The target is the chi subunit of DNA polymerase III, from Alphaproteobacteria.

Target sequence: MTDISFYHLQRQSLNQALPKLLQKVLERGHRAVVITGNKEMMEELDQVLWSFDPASFLPHGSKGYKWADSQPVYISTEMENPNKADVLVLTDGCKMEDFDGFARVLEMFDGTDPEKVQAARERWTAYKSSGHTLTYWQQTEAGGWSQKAS

Starting binder: MSKKEKKELKENVKRIKEFKKKQKEYVPQDTEEFKELMELLEEAKKDLEASRLFVKMIDAYIPPDEPEEELPEAYDSLAKPFLIKLKTFFQ

The two are predicted to dock like this:
């Protein structure tokens, strides 16, 4: 049983919303692994994390670079946990059968795309029937997150 | 700039100089990316905040207890990340 939070993106893209969520993960003393659906998304997110705030630093690595195990945030296209993260971030509806070893899972999906919303509903049902604790977050007009009934 | 800040910059400049030396030893020098990185590292030697970002990056990417034989591959792997971050900082 794992705590799984679904993040329904409305006003922001993944690349606009995820950097701030990852900053909060690190501020709370946690480590994250982010799984993307393809190499292009991984490379784009990697660059975004370097550039989204010119004066700040969000330490991270991605598949293809050295020292995955030292990174507090790691991005990969494969279902792996080389940095011993306790937070798993799933994007693009990436499917995972086993969440063992994670304290939390963040399921991020594009809430403006009906196919992505339907795919997220199917994952929600599967995770619920597997006995996971689910929480649903919907993006507010101000860009924050509001919890809906689980 | 305070005396403490001047001392910090001087120490960070030493680390920037070493990184530049390692890049020239281990990374192909004939690319536009290499040339841009060398220019941005020279600018970072003059800017305390940029030098602080550099130190945070090097400390996060080169753990102090890693075997020396893996350092050449580390310096090659760091060229693009450092270029992106410093380029963004100096925009």
């Amino acid at each position: 049983m794992t705590d799984i939070s679904f993040y329904h993106l409305q006003r922001q893209s993944l690349n606009q919303a995820l950097p701030k969520l990852l900053q909060k993960v690190l501020e709370r003393g946690h480590r994250a692994v982010v799984i993307t659906g393809n190499k292009e998304m991984m490379e784009e997110l990697d660059q975004v994390l370097w550039s989204f705030d010119p004066a700040s630093f969000l330490p991270h690595g991605s598949k293809g670079y050295k020292w995955a195990d030292s990174q507090p945030v790691y991005i990969s296209t494969e279902m792996e946990n080389p940095n011993k993260a306790d937070v798993l971030v799933l994007t693009d509806g990436c499917k995972m059968e086993d969440f063992d070893g994670f304290a939390r899972v963040l399921e991020m999906f594009d809430g403006t795309d009906p196919e992505k919303v339907q795919a997220a509903r199917e994952r929600w049902t599967a995770y619920k029937s597997s006995g996971h604790t689910l929480t649903y977050w919907q993006q507010t007009e101000a860009g924050g997150w509001s919890q809906k009934a689980s | 700039m305070s005396k403490k800040e001047k001392k910090e910059l001087k120490e960070n400049v030493k680390r920037i100089k070493e990184f530049k030396k390692k890049q020239k030893e281990y990374v192909p020098q004939d690319t536009e990316e290499f040339k841009e990185l060398m220019e941005l590292l020279e600018e970072a030697k003059k800017d305390l905040e940029a030098s602080r970002l550099f130190v945070k990056m090097i400390d996060a990417y080169i753990p102090p207890d890693e075997p020396e034989e893996e350092l050449p591959e580390a310096y090659d792997s760091l060229a693009k990340p450092f270029l992106i971050k410093l380029k963004t900082f100096f925009q």

Every structure here is computed, and every change in binding is a prediction rather than a measurement.

We begin with A60G/F89M against the starting design, our reference, and predicted binding favors the reference. The binder's Ala60 rests against the target's Phe57 and hydrogen-bonds through its backbone to the target's Gln71, while the binder's Phe89 only grazes the target's Pro54. The variant cannot be placed reliably. Glycine may loosen helix 3, but we cannot separate the two swaps.

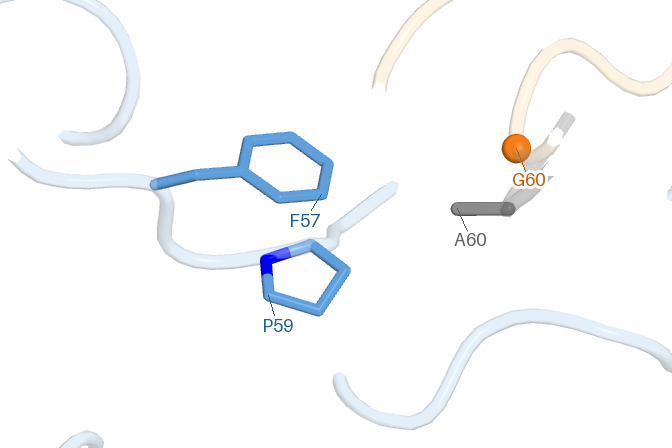
A60G near the target's Phe57 and Pro59, overlaid on the earlier pose, with the old side chain gray, the new one orange and target residues blue. These views use one predicted model apiece and draw its polar contacts as dashes; the text goes by what most predictions agree on, which may be fewer bonds.

When you put E66V into the binder, predicted affinity rises sharply. Glu66, in a binder loop, lies against the target's Trp67 and hydrogen-bonds to it; valine hardly reaches it. The binder's Glu70 takes over both roles, its Pro63 leaves the ring, and its Tyr61 settles against the target's His60. Perhaps removing one acid lets a better-placed one serve the tryptophan. This becomes the reference.

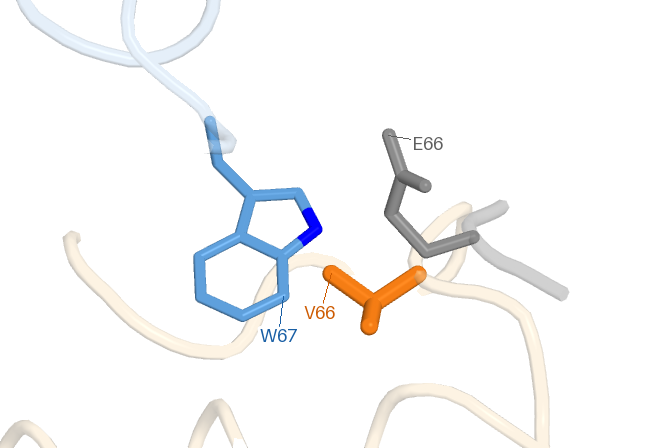
E66V beside the target's Trp67.

With P81E, the modelled interaction is badly undermined. Pro81, in the binder's helix 4, sits against the target's Trp50, and with glutamate no dependable pose emerges. A charge is probably a poor substitute for a compact, nonpolar ring on that aromatic surface.

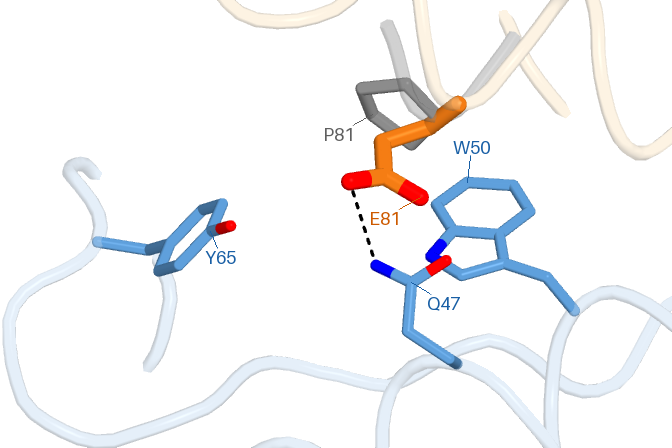
P81E with the target's Gln47, Trp50 and Tyr65.

Now K56A versus the reference: in predicted binding, advantage to the reference. Lysine and alanine both touch the target's Phe57 from helix 3. Elsewhere, the binder's Lys85 gains contact with Phe57, while its Glu70 loses the hydrogen bond to the target's Trp67. That loss may matter, though the local contacts explain little.

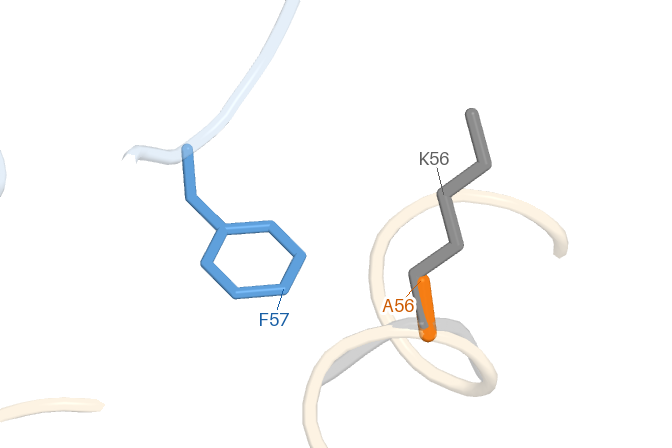
K56A beside the target's Phe57.

Put Y61F into the binder, and computed affinity falls steeply. Tyr61, on helix 3, nestles among the target's Trp50, Phe57, His60 and Gln71 and hydrogen-bonds to the His60 backbone. Phenylalanine keeps most of that packing and adds the target's Pro59, but loses His60 altogether. Since only a hydroxyl is gone, its hydrogen bond looks like an anchor.

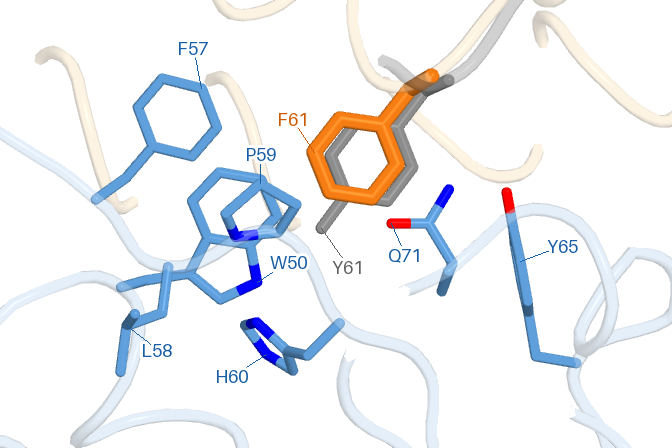
Y61F among the target's Trp50, Phe57, Pro59, His60 and Gln71.

Thanks to K56A/A74L, the predicted interaction is reinforced. The binder's Ala56 still meets the target's Phe57, and on helix 4 leucine replaces alanine against the target's Trp67. The binder's Ser77 now touches and hydrogen-bonds to the target's Tyr65, although its Glu70 no longer lies against Trp67. Because K56A alone loses to the same reference, the gain points to Leu74, which plausibly covers more of the indole ring. We carry both swaps forward.

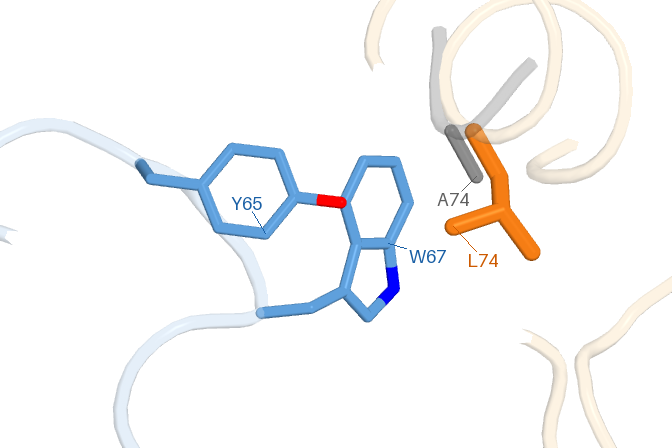
A74L with the target's Tyr65 and Trp67.

Set Y61N/K85N against this reference, and the prediction favors the reference by a wide margin. We give up the binder's Tyr61 anchor along with its Lys85, which reaches from helix 4 to hydrogen-bond with the target backbone at Trp50, Asp53 and Ser56. The model finds no convincing placement. Asparagine is likely too short to stand in for tyrosine, but this step alone cannot apportion the loss.

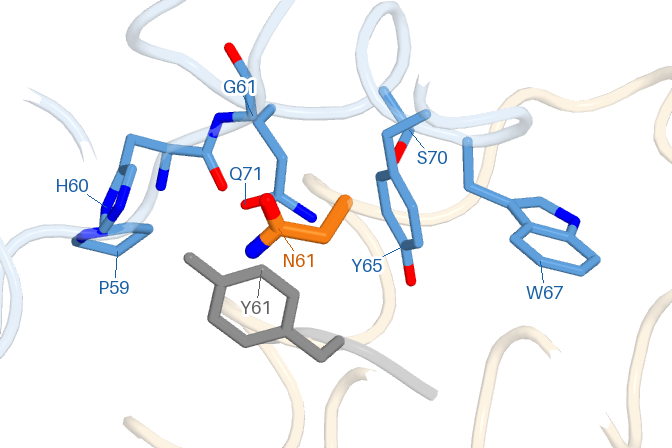
Y61N overlaid on the earlier pose, near the target's Pro59, His60, Tyr65 and Gln71.

When you introduce P81V, expected affinity falls. Valine touches the target's Trp50 just as proline does, and the binder even gains contacts, from its Pro63 to the target's Trp67 and from its Phe89 to the target's Ala55. The contacts don't explain the drop. With glutamate also losing here, proline's particular shape may matter.

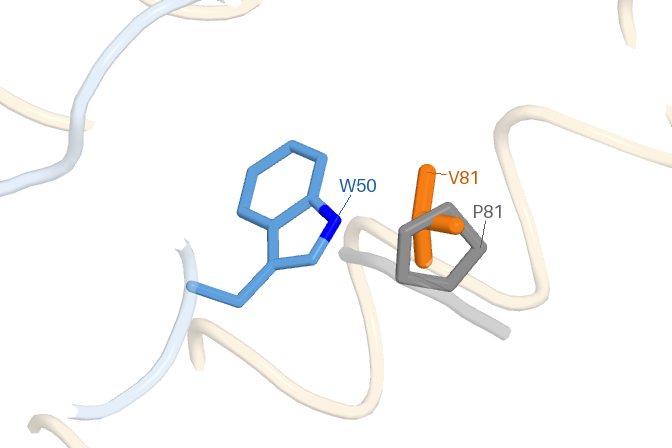
P81V beside the target's Trp50.

Due to L53Y, the computed interaction is severely weakened. Leu53, on the binder's helix 3, leans on the target's Ser56 and Phe57. Tyrosine keeps those contacts and adds a hydrogen bond to the Ser56 backbone, so the contacts alone would mislead us. Possibly the larger ring sits awkwardly against this loop.

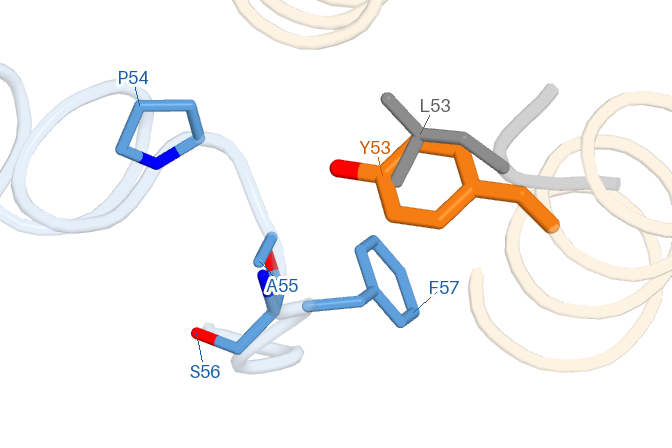
L53Y along the target's loop from Pro54 to Phe57.

Next, K85N alone versus the reference: predicted binding is about tied. Asparagine keeps the hydrogen bonds to the target backbone at Trp50 and Ser56, but loses the one to Asp53 and the lysine's packing. New contacts may compensate: the binder's Met57 and Ile84 reach the target's Trp50, and its Leu53 reaches the target's Ala55. We keep lysine, and can now trace the Y61N/K85N loss mainly to Y61N.

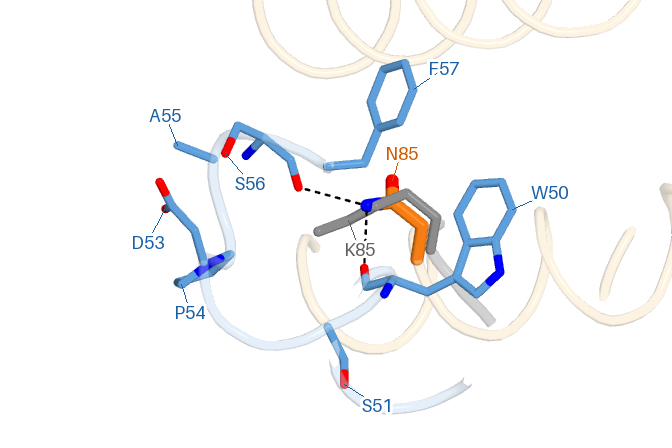
K85N with the target's Trp50, Asp53, Ser56 and Phe57.

Put in A60G/L78H, and predicted affinity plunges. The binder's Ala60 fits against the target's Phe57 and Pro59, whereas its Leu78, on helix 4, only brushes the target's Tyr65. The variant has no trustworthy pose. Glycine is again a suspect, though histidine could also disturb the binder's own packing.

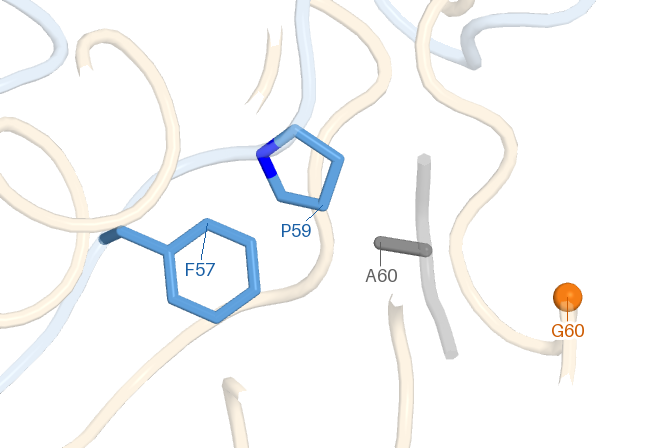
A60G overlaid on the earlier pose, beside the target's Phe57 and Pro59.

With A60G/K85P, the modelled interaction is heavily undermined. Again the binder loses Ala60's methyl group, and proline cannot donate the hydrogen bonds that Lys85 offers the target backbone. It may also kink helix 4. The complex is left uncertain, and either swap could be responsible.

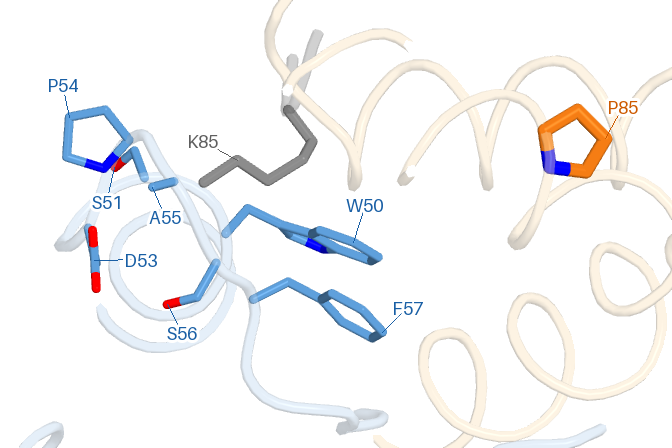
K85P overlaid on the earlier pose, near the target's Trp50, Asp53 and Ser56.

Compare K85T/T88Q with the reference, and the computed result is roughly a draw. Threonine at binder position 85 keeps only the hydrogen bond to the target's Trp50 backbone. A turn along the helix, Gln88 retains Thr88's contact with the target's Pro54 but not with Ser51, and the binder's Ile84 gains contact with Trp50. This patch seems tolerant of polar alternatives. The reference stays.

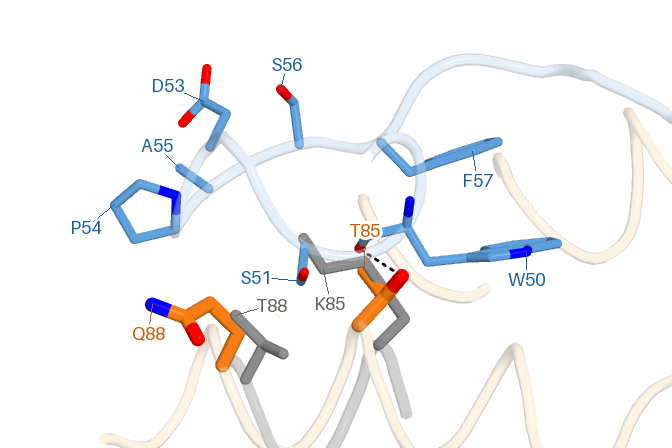
K85T/T88Q with the target's Trp50, Ser51, Asp53, Pro54 and Ser56.

When you make L53K/E73N, expected affinity drops sharply. The binder trades Leu53's nonpolar contact with the target's Ser56 and Phe57 for a charged side chain. It also gives up Glu73, on helix 4, which touches the target's Trp67 and forms a salt bridge with the target's Lys66. No reliable pose results, and both changes are plausible causes.

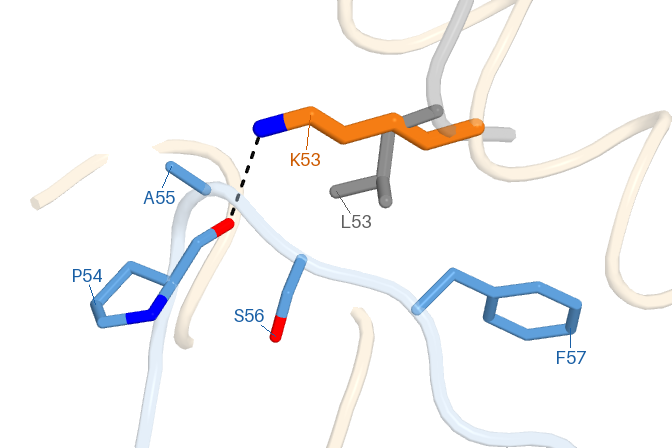
L53K near the target's Pro54, Ala55, Ser56 and Phe57.

Owing to L53D/L74M, the predicted interaction suffers greatly. Aspartate puts a charge where the binder's Leu53 meets the target's Ser56 and Phe57, and a more flexible methionine replaces its Leu74 against the target's Trp67. The model cannot settle on a placement. Either charge at position 53 has now accompanied a large loss, though neither appears alone.

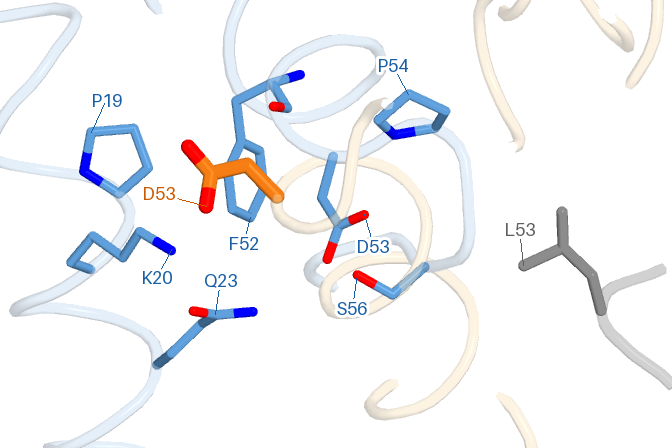
L53D overlaid on the earlier pose, near the target's Phe52, Asp53, Pro54 and Ser56.

Take L53I/V66L against the reference: in modelled binding, advantage to the variant. The binder's Ile53 touches the target's Ala55 in place of Ser56 and Phe57. In the binder's loop, Val66 has no steady partner, while the longer leucine reaches the target's Trp67. The binder's Ala60 and Tyr61 lose touch with the target's Pro59. Extra nonpolar cover on the tryptophan is an attractive explanation, but neither swap is isolated. We keep both.

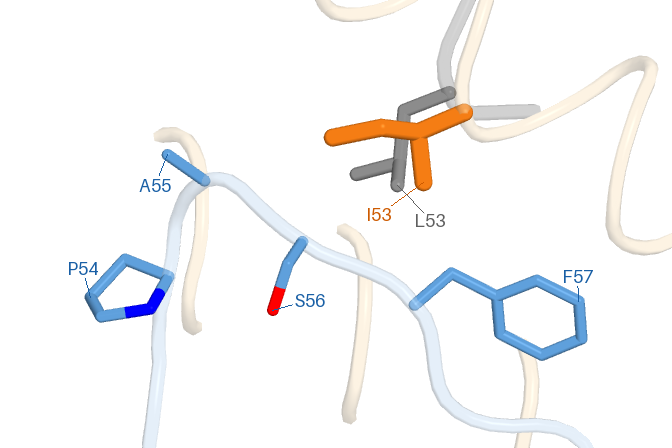
L53I along the target's loop from Pro54 to Phe57.

That gives us the best design overall, L53I/K56A/E66L/A74L relative to the start. It is predicted to bind far better than the starting design, with a confidently modelled interface.

Final binder: MSKKEKKELKENVKRIKEFKKKQKEYVPQDTEEFKELMELLEEAKKDLEASRIFVAMIDAYIPPDLPEEELPELYDSLAKPFLIKLKTFFQ

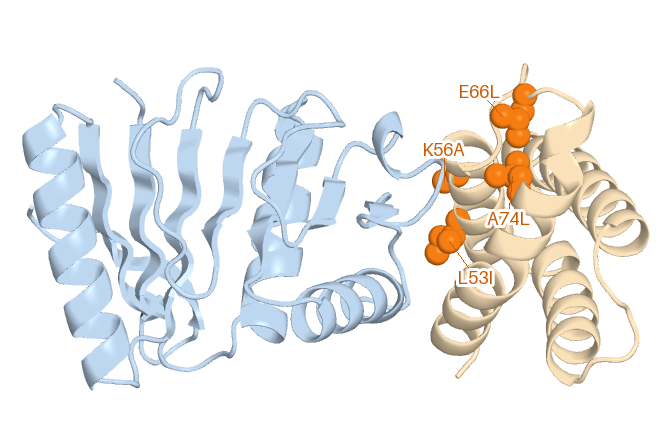
The whole final complex, with the target pale blue, the binder pale orange and side chains that differ from the start as orange spheres.

So what does this target want? The predictions favor a binder that covers its aromatic residues, Trp50, Phe57 and Trp67, with a few well-placed polar contacts alongside.

On the binder's helix 3, they favor tyrosine at 61, whose hydroxyl appears to hold the target's His60 backbone. Ala56, Met57 and Ala60 line the target's Phe57, although K56A is no gain by itself. Position 53 does best with a branched aliphatic residue, leucine or isoleucine.

Around the target's Trp67, the predictions favor nonpolar residues at binder positions 66 and 74, both leucine in the best design. The binder's Glu70 and Glu73 pair with the target's Lys66, and its Ser77 hydrogen-bonds to the target's Tyr65. Against the target's Trp50, the binder's Pro81, flanked by Phe82, beats both replacements tried. Binder position 85 seems to need a hydrogen-bond donor for the target backbone, with lysine, asparagine or threonine (tried alongside Gln88) all serving.

The predictions argue against losing the binder's Tyr61 hydroxyl, against glutamate at 66 or 81, and against tyrosine at 53. They also advise caution with glycine at 60, proline at 85, a charge at 53 and removal of Glu73, though each of those appears only in combination.